# Changing a nanobody against a putative pterin-4-alpha-carbinolamine dehydratase

The target, a putative bacterial pterin-4-alpha-carbinolamine dehydratase: MNDLTQKRCVPCEGGVPPLAKPEVEKLLAQVPGWELDGKWITKEFQFKNFVEAMKYVNRAAAVAEEEGHHPDIHIHYNGVRFDIWTHAINGLSENDFILAAKIDALQGR

The starting binder, a 114-residue nanobody: QVQLVESGGGLVQAGGSLRLSCAASGSISSVFSAGWYRQAPGKQRELVAAITKEDYLYYADSVKGRFTLSRDNAKNTVYLQMNSLKPEDTAVYYCNVADRRNYWGQGTQVTVSS

Here is the predicted structure of the unmutated complex.
Amino acid sequence: MNDLTQKRCVPCEGGVPPLAKPEVEKLLAQVPGWELDGKWITKEFQFKNFVEAMKYVNRAAAVAEEEGHHPDIHIHYNGVRFDIWTHAINGLSENDFILAAKIDALQGR
Amino acid sequence: QVQLVESGGGLVQAGGSLRLSCAASGSISSVFSAGWYRQAPGKQRELVAAITKEDYLYYADSVKGRFTLSRDNAKNTVYLQMNSLKPEDTAVYYCNVADRRNYWGQGTQVTVSS
């Protein structure tokens, strides 16, 4: 069980700075395979076919809706890329990593 | 294409030690992130330990102080030293390695008997 998967996303107010690089790296270690890409973290998943990709996307969407924090989802047949960032602060918050960890936890289920 | 070869699993008595290895072959960057996951029967896969490309380390609370992750970039190999093993550590252990794409090992069984 990942420490981040036990947390809940909280509303992020604008006017606070995004996480600094050392904090981002500490959190990235808890979501292996996610990469920093400018202002967001990103991870690509590959599935056997379109049906399996869409099942995973719908499960991820349910998690995002429950947390009140949502990824950008890019679907290319059986490949899915999630991009996660916090618009209110124009950068990364702990919420982005909480959501990433919960999406990762859907693998192996 | 990158292939991962996992080794070092097996049966050990409680209190014992095992060292898992995960060697990456093929076209992998000399700097990569890596992690070890485990999955016990009927349970969800959980992250055990990980290291970022910038050498930040993570350990699950259940293994802190007992497990040590290390990475040898020259050999493209990741290790998990598991000391003071408990029956609850019994699981299939999976290596994950990433440089832009994510690669997974087939898993290696670790069984800790009382």
């Amino acid at each position: 069980m990942n420490d981040l998967t036990q947390k809940r996303c909280v509303p992020c107010e604008g006017g606070v700075p995004p996480l600094a690089k050392p904090e981002v790296e500490k959190l990235l270690a808890q979501v292996p395979g996610w990469e920093l890409d400018g202002k967001w973290i990103t991870k690509e998943f590959q599935f056997k076919n379109f049906v399996e990709a869409m099942k995973y996307v719908n499960r991820a969407a349910a998690v995002a809706e429950e947390e009140g924090h949502h990824p950008d989802i890019h679907i290319h047949y059986n490949g899915v890329r999630f991009d996660i960032w916090t618009h209110a602060i124009n950068g990364l918050s702990e919420n982005d990593f909480i959501l990433a960890a919960k999406i990762d936890a859907l693998q192996g289920r | 294409q990158v292939q991962l070869v996992e080794s070092g699993g097996g049966l050990v008595q409680a209190g014992g030690s095992l060292r898992l290895s995960c060697a990456a072959s093929g076209s992998i960057s000399s700097v990569f992130s890596a992690g070890w996951y485990r999955q016990a029967p009927g349970k969800q896969r959980e992250l055990v330990a990980a290291i970022t490309k910038e050498d930040y380390l993570y350990y699950a609370d259940s293994v802190k102080g007992r497990f040590t992750l290390s990475r040898d970039n020259a050999k493209n190999t990741v290790y998990l030293q598991m000391n003071s093993l408990k029956p609850e550590d019994t699981a299939v252990y999976y290596c994950n390695v990433a440089d832009r794409r994510n690669y997974w090992g087939q898993g290696t069984q670790v069984t800790v008997s009382s």

Numbering is sequential along each chain and follows no antibody scheme. The site spans a target helix carrying E25, K26, L28, A29 and Q30, a loop at P32 and G33, and strands bearing E35 and K43. The binder's CDR2 lies along the helix, its framework meets target P32, and its CDR3 reaches the loop and strands.

All structures and outcomes here are computed predictions, untested by experiment. Each mutant is built from and compared with the baseline, the best design so far.

## D99E/N102S

What is the expected effect of D99E/N102S on binding?

Result: Binding is likely impaired. In CDR3, D99 only grazes target E35, while N102 hydrogen-bonds to the backbone of target G33 and rests against K43. The mutant cannot be placed reliably, and neither change can be blamed alone. The starting design remains the baseline.

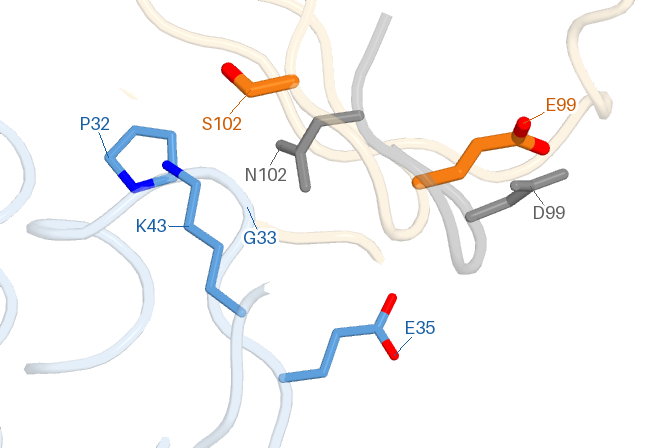
D99E/N102S near target P32, G33, E35 and K43, with old side chains gray, new ones orange and target residues blue. Only one of the repeated predictions is pictured each time, with dashes for its possible hydrogen bonds; only those that persist from model to model count as bonds in the text.

## T52I/R100F

Does T52I/R100F damage binding?

Result: It does; predicted binding suffers. T52 in CDR2 hydrogen-bonds to target E25 and touches L28 and A29, while the backbone of R100 in CDR3 bonds to target E35. Isoleucine lacks threonine's hydroxyl, and phenylalanine removes a positive charge near an acidic residue. Either loss could matter, but no dependable pose emerges. Both changes are dropped.

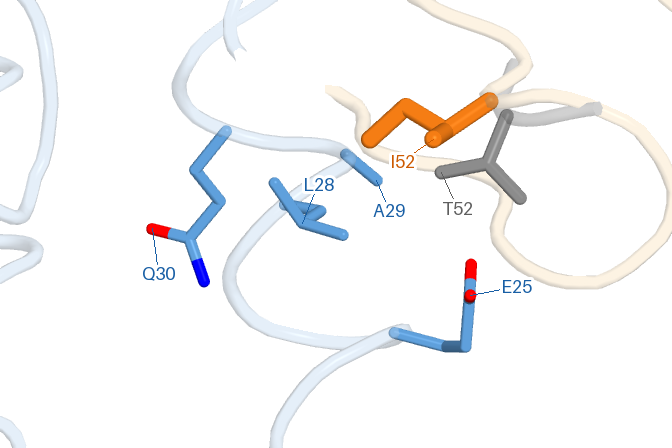
T52I laid onto the baseline pose, beside target E25, L28, A29 and Q30.

## Y58L/A98G

Before Y58L/A98G goes on an order sheet, does it hurt binding?

Result: No, it is predicted to help greatly. L58 in CDR2 covers target A29 and Q30, as tyrosine does. In CDR3, glycine gives up alanine's close contact with target G33. Elsewhere, binder K53 settles against target E35 and binder Y56 against target K26 and A29, while binder L47 and A50 lose contact with target P32.

Smaller side chains may let the binder seat better, though the credit cannot be divided. This mutant becomes the baseline.

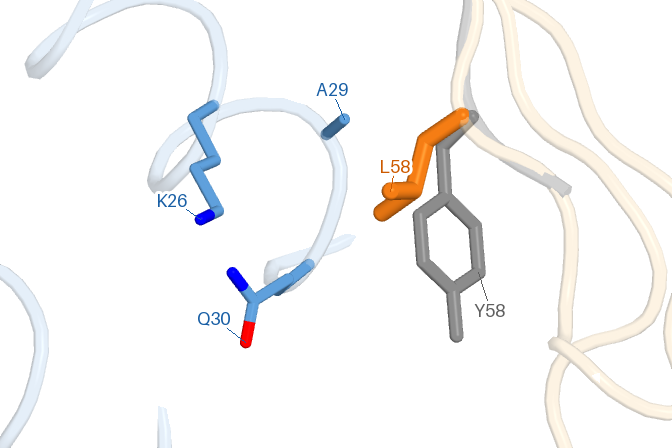
Y58L beside target K26, A29 and Q30, with the old binder laid onto the new pose.

## N96I

Does N96I help or hurt?

Result: It hurts predicted binding badly. N96 in CDR3 sits at the edge of contact with target P32 and G33. Isoleucine could in principle suit a proline ring, but the mutant has no trustworthy pose. Its shape may fit poorly in this baseline, which keeps N96.

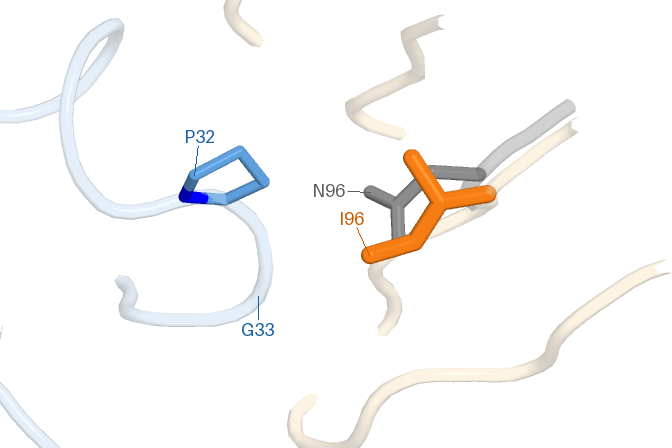
N96I beside target P32 and G33.

## L58V/R100Y

Is complex formation favoured or disfavoured by L58V/R100Y?

Result: It is strongly disfavoured in the prediction. Binder R100 now makes a salt bridge with target E44, as well as backbone hydrogen bonds to E35 and E44. Tyrosine cannot supply that charge, and valine at binder position 58 has less reach toward target A29 and Q30. Both explanations are tentative because the mutant's placement is uncertain. The baseline stands.

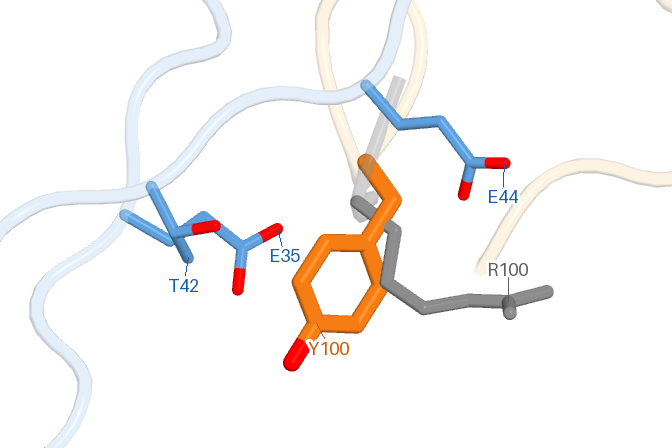
R100Y beside target E35, T42 and E44.

## L58D/D99R

How is L58D/D99R expected to bind relative to the baseline?

Result: Binding is likely much impaired. Arginine could relieve the like-charge pairing of binder D99 with target E35, but aspartate puts a charge where binder L58 lies against target A29 and Q30. The cost of shielding that charge from water may dominate, although there is no reliable pose to check. Neither change is kept.

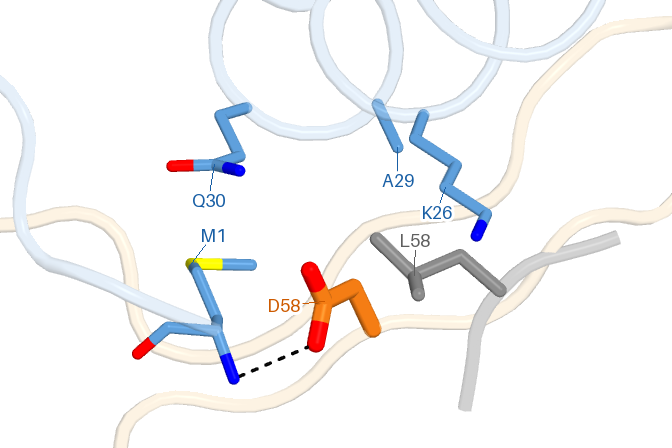
L58D beside target M1, K26, A29 and Q30.

## L58N

Is L58N damaging to binding?

Result: It is; predicted binding suffers severely, and no convincing complex emerges. Asparagine is close to leucine in size but polar. As the only change, it suggests that the patch at target A29 and Q30 prefers a nonpolar partner. The binder keeps L58.

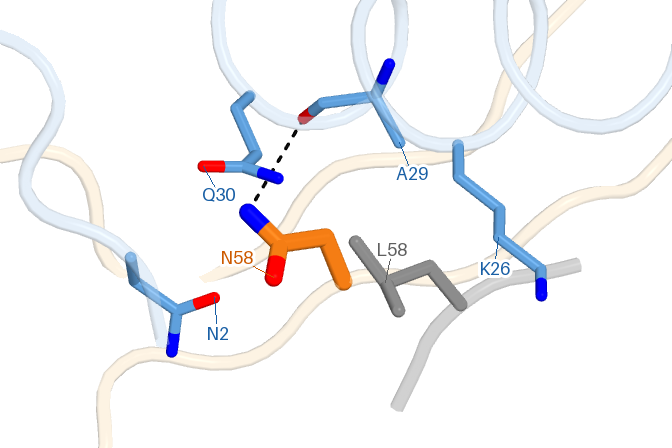
L58N beside target N2, K26, A29 and Q30.

## R101S/N102S

Would ordering R101S/N102S mean accepting weaker binding?

Result: No, predicted binding is far better. In CDR3, R101 leans on target E44 and hydrogen-bonds to target Q46; S101 keeps the E44 contact and bonds to its backbone instead. Binder N102 fits against target P32, G33 and K43, which S102 only skims. Framework W104 gains contact with target P32.

Trimming the two side chains may let this stretch of the binder fit more comfortably. The pair is carried forward together.

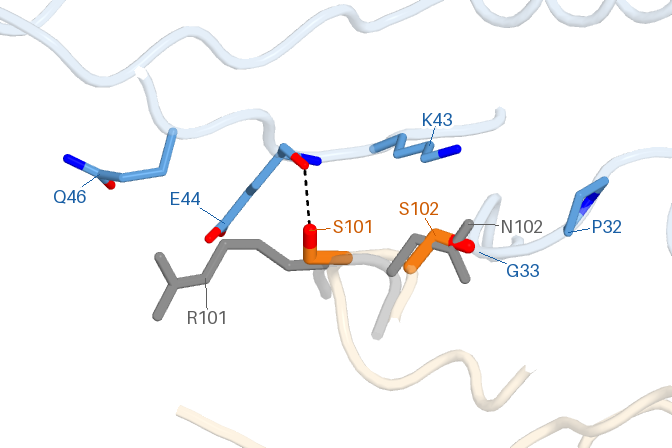
R101S/N102S beside target P32, G33, K43, E44 and Q46.

## Y56S/G98R

Is Y56S/G98R a help or a hindrance?

Result: It is a large hindrance to predicted binding. Y56 in CDR2 lies across target E25 and K26, whereas serine scarcely reaches K26. Binder R98 gains a salt bridge with target E35, but the pose shifts: binder T52 loses its hydrogen bond to target E25 and its contact with L28, and binder A50 leaves target A29. The new ion pair apparently cannot repay the lost helix contacts, and the baseline is unchanged.

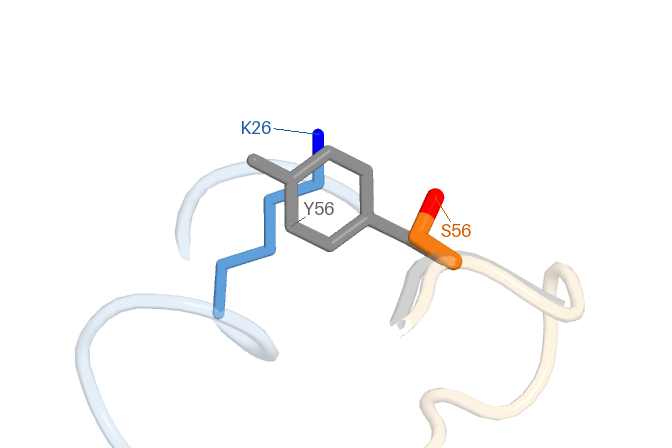
Y56S beside target K26, with the old binder laid onto the new pose.

## Y56R

Does Y56R favour or disfavour the complex?

Result: It is predicted to disfavour it strongly, leaving no well-defined pose. Arginine might pair with target E25, but it would also bring positive charge near target K26. Tyrosine's neutral ring plausibly suits the hydrocarbon stems of both, and it stays.

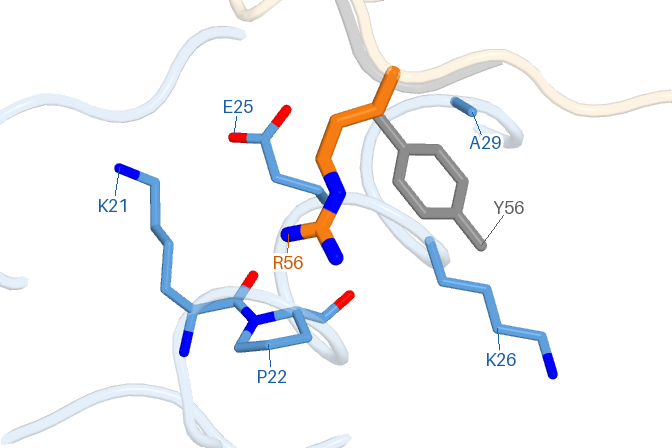
Y56R laid onto the baseline pose, beside target K21, P22, E25, K26 and A29.

## L58Y/G98A

What binding outcome is expected from L58Y/G98A?

Result: Binding is likely far weaker. Both starting residues return, adding bulk where binder L58 meets target A29 and Q30 and where binder G98 skirts target G33 and E35. The mutant cannot be positioned with confidence. This agrees with the earlier gain from Y58L/A98G, again without separating the two. L58 and G98 stay.

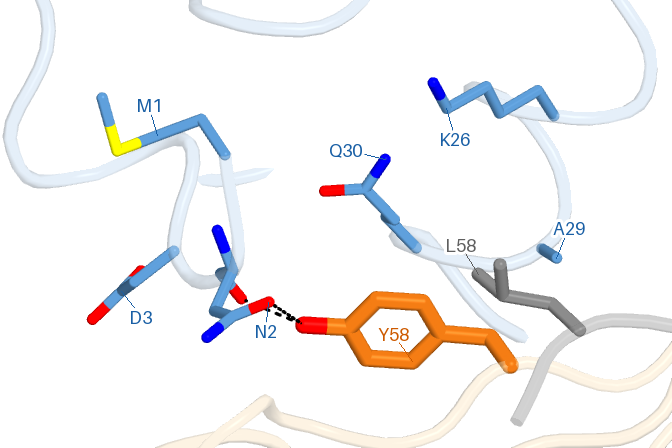
L58Y beside target M1, K26, A29 and Q30.

## Y56E/R100K

Does Y56E/R100K harm binding?

Result: It does; modelled binding suffers greatly, and the pose is unresolved. Glutamate replaces the binder's Y56 ring with a negative charge near target E25. Lysine keeps the charge of binder R100 and could in principle keep its backbone bonds to target E35 and E44. Y56E is thus the likelier culprit, though it is not isolated. Both are discarded.

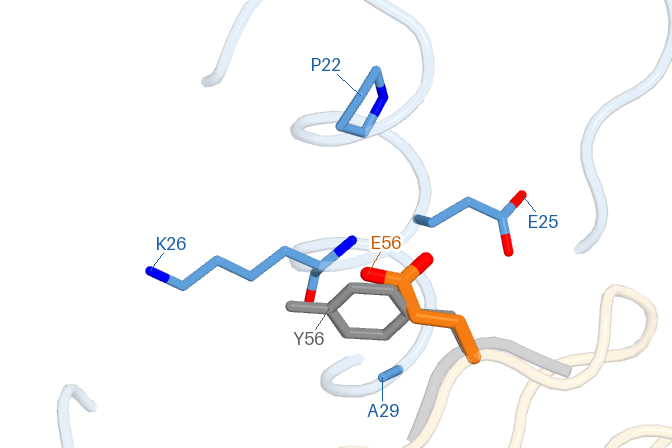
Y56E laid onto the baseline pose, beside target P22, E25, K26 and A29.

## N96V

If N96V is ordered, should binding be expected to suffer?

Result: No, it is predicted to improve. Binder N96 hardly reaches target P32, but valine sits against the ring. Binder S102 also gains contact with P32 and a hydrogen bond to target K43, and framework L47 meets target Q30.

A compact nonpolar group seems to suit this spot. Isoleucine may fail through its extra carbon, but N96I is made with R101 and N102 still present, so the surroundings could also explain the difference. V96 joins the baseline.

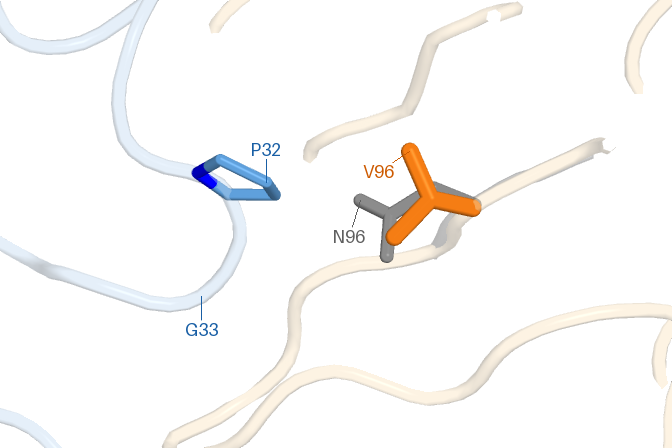
N96V beside target P32 and G33.

## G98A/S101G

Is association favoured or disfavoured by G98A/S101G?

Result: It is computed to be heavily disfavoured, with no credible pose. Alanine adds a methyl group near target G33 and E35. Glycine replaces binder S101, which hydrogen-bonds to the backbone of target E44. Crowding, a lost bond or a floppier CDR3 could each contribute. Neither change is adopted.

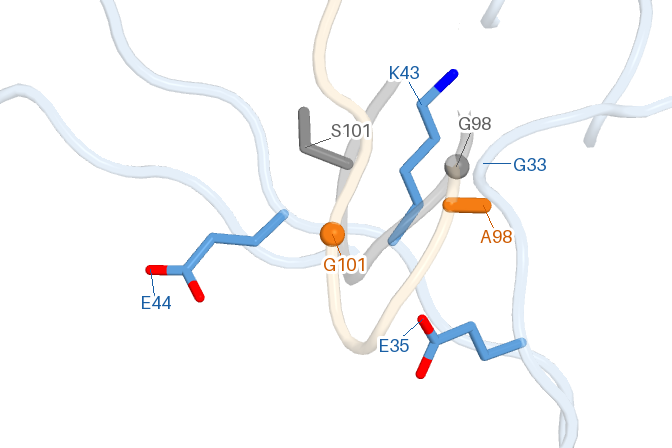
G98A/S101G beside target G33, E35, K43 and E44.

## D99S

How should D99S compare with the baseline?

Result: Binding is likely comparable. Serine removes the binder's negative charge near target E35 but makes little contact there, and binder L47 loses touch with target M1. The apparent repulsion may cost little. The baseline retains D99.

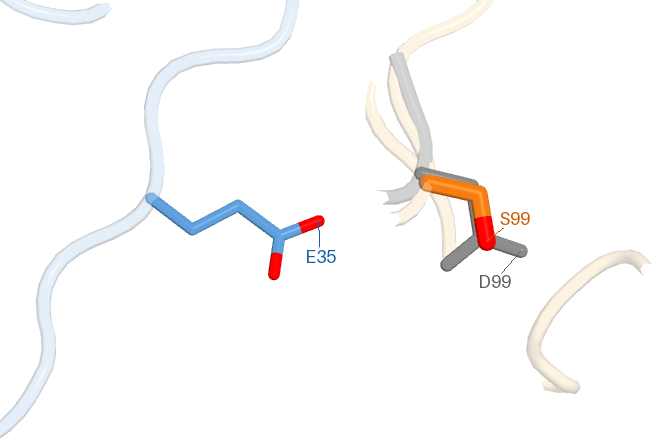
D99S beside target E35.

## L58Y/D99E

Does binding suffer with L58Y/D99E?

Result: It does, and the predicted loss is large. Binder Y58 still contacts target A29 and Q30 but lacks leucine's contact with M1, while binder E99 only brushes target G33 and E35. Binder L47, A50 and Y56 lose target M1, A29 and K26, respectively.

New contacts form, including a hydrogen bond from binder S33 to the backbone of target G33, but they seem not to compensate. Tyrosine's bulk may disturb the fit along the helix, though D99E could share the blame. The baseline holds.

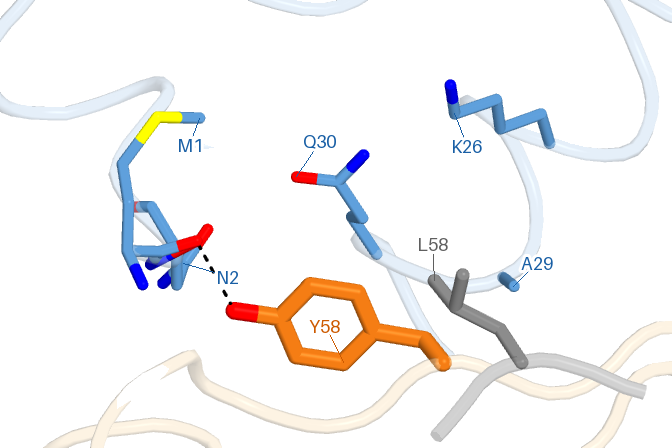
L58Y beside target M1, N2, K26, A29 and Q30.

## S102R

Before S102R is ordered, does it weaken binding?

Result: Yes, predicted binding drops sharply. Binder S102 nestles against target P32 and hydrogen-bonds to target K43. Arginine would bring bulk and positive charge beside that lysine, a plausible cause, though the mutant's placement is unreliable. S102 stays.

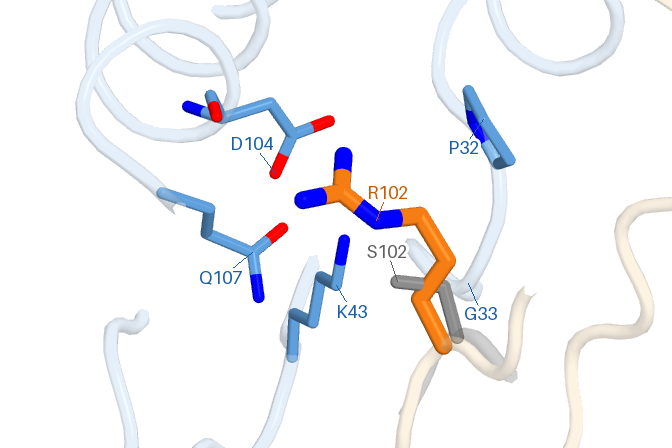
S102R laid onto the baseline pose, beside target P32, G33, K43, D104 and Q107.

## The resulting design

The best design carries Y58L/N96V/A98G/R101S/N102S. Its interface is confidently modelled, and it is predicted to bind far better than the start.

Its sequence: QVQLVESGGGLVQAGGSLRLSCAASGSISSVFSAGWYRQAPGKQRELVAAITKEDYLLYADSVKGRFTLSRDNAKNTVYLQMNSLKPEDTAVYYCVVGDRSSYWGQGTQVTVSS

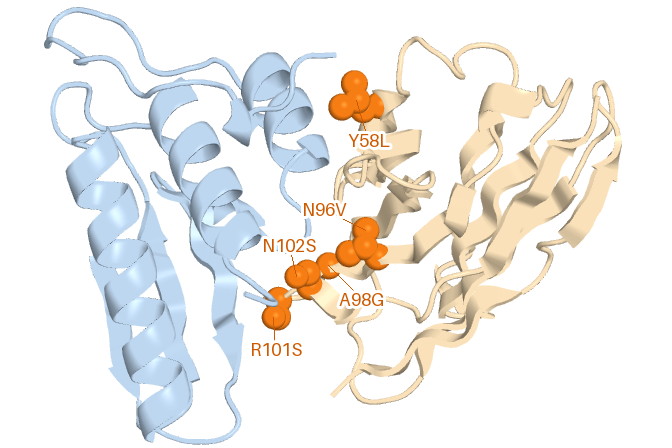
The final complex, with the target pale blue, the binder pale orange and side chains that differ from the start as orange spheres.

## What this target wants from a binder

Along the target helix, the predictions favour a CDR2 with leucine at 58 against target A29 and Q30, tyrosine at 56 across target E25 and K26, and threonine at 52 hydrogen-bonding to E25. Single changes support the choices at 56 and 58; the case for 52 is less direct.

Around target P32 and G33, they favour compact binder residues: valine at 96, glycine at 98 and serine at 102, with framework Y37 and W104 against the proline. Position 98 is never changed alone, so its own share is uncertain.

On the strands, the favoured contacts are polar. Binder K53 forms a salt bridge with target E35, the backbone of binder R100 bonds to target E35 and E44, and binder S101 and S102 bond to the target's E44 backbone and K43, respectively. Binder position 99 tolerates serine.

The predictions argue against a polar residue at 58, arginine at 56 or 102, and probably extra bulk at 58, 96 or 98. They also disfavour mutants that gain a salt bridge or hydrogen bond while giving up CDR2 contacts along the helix.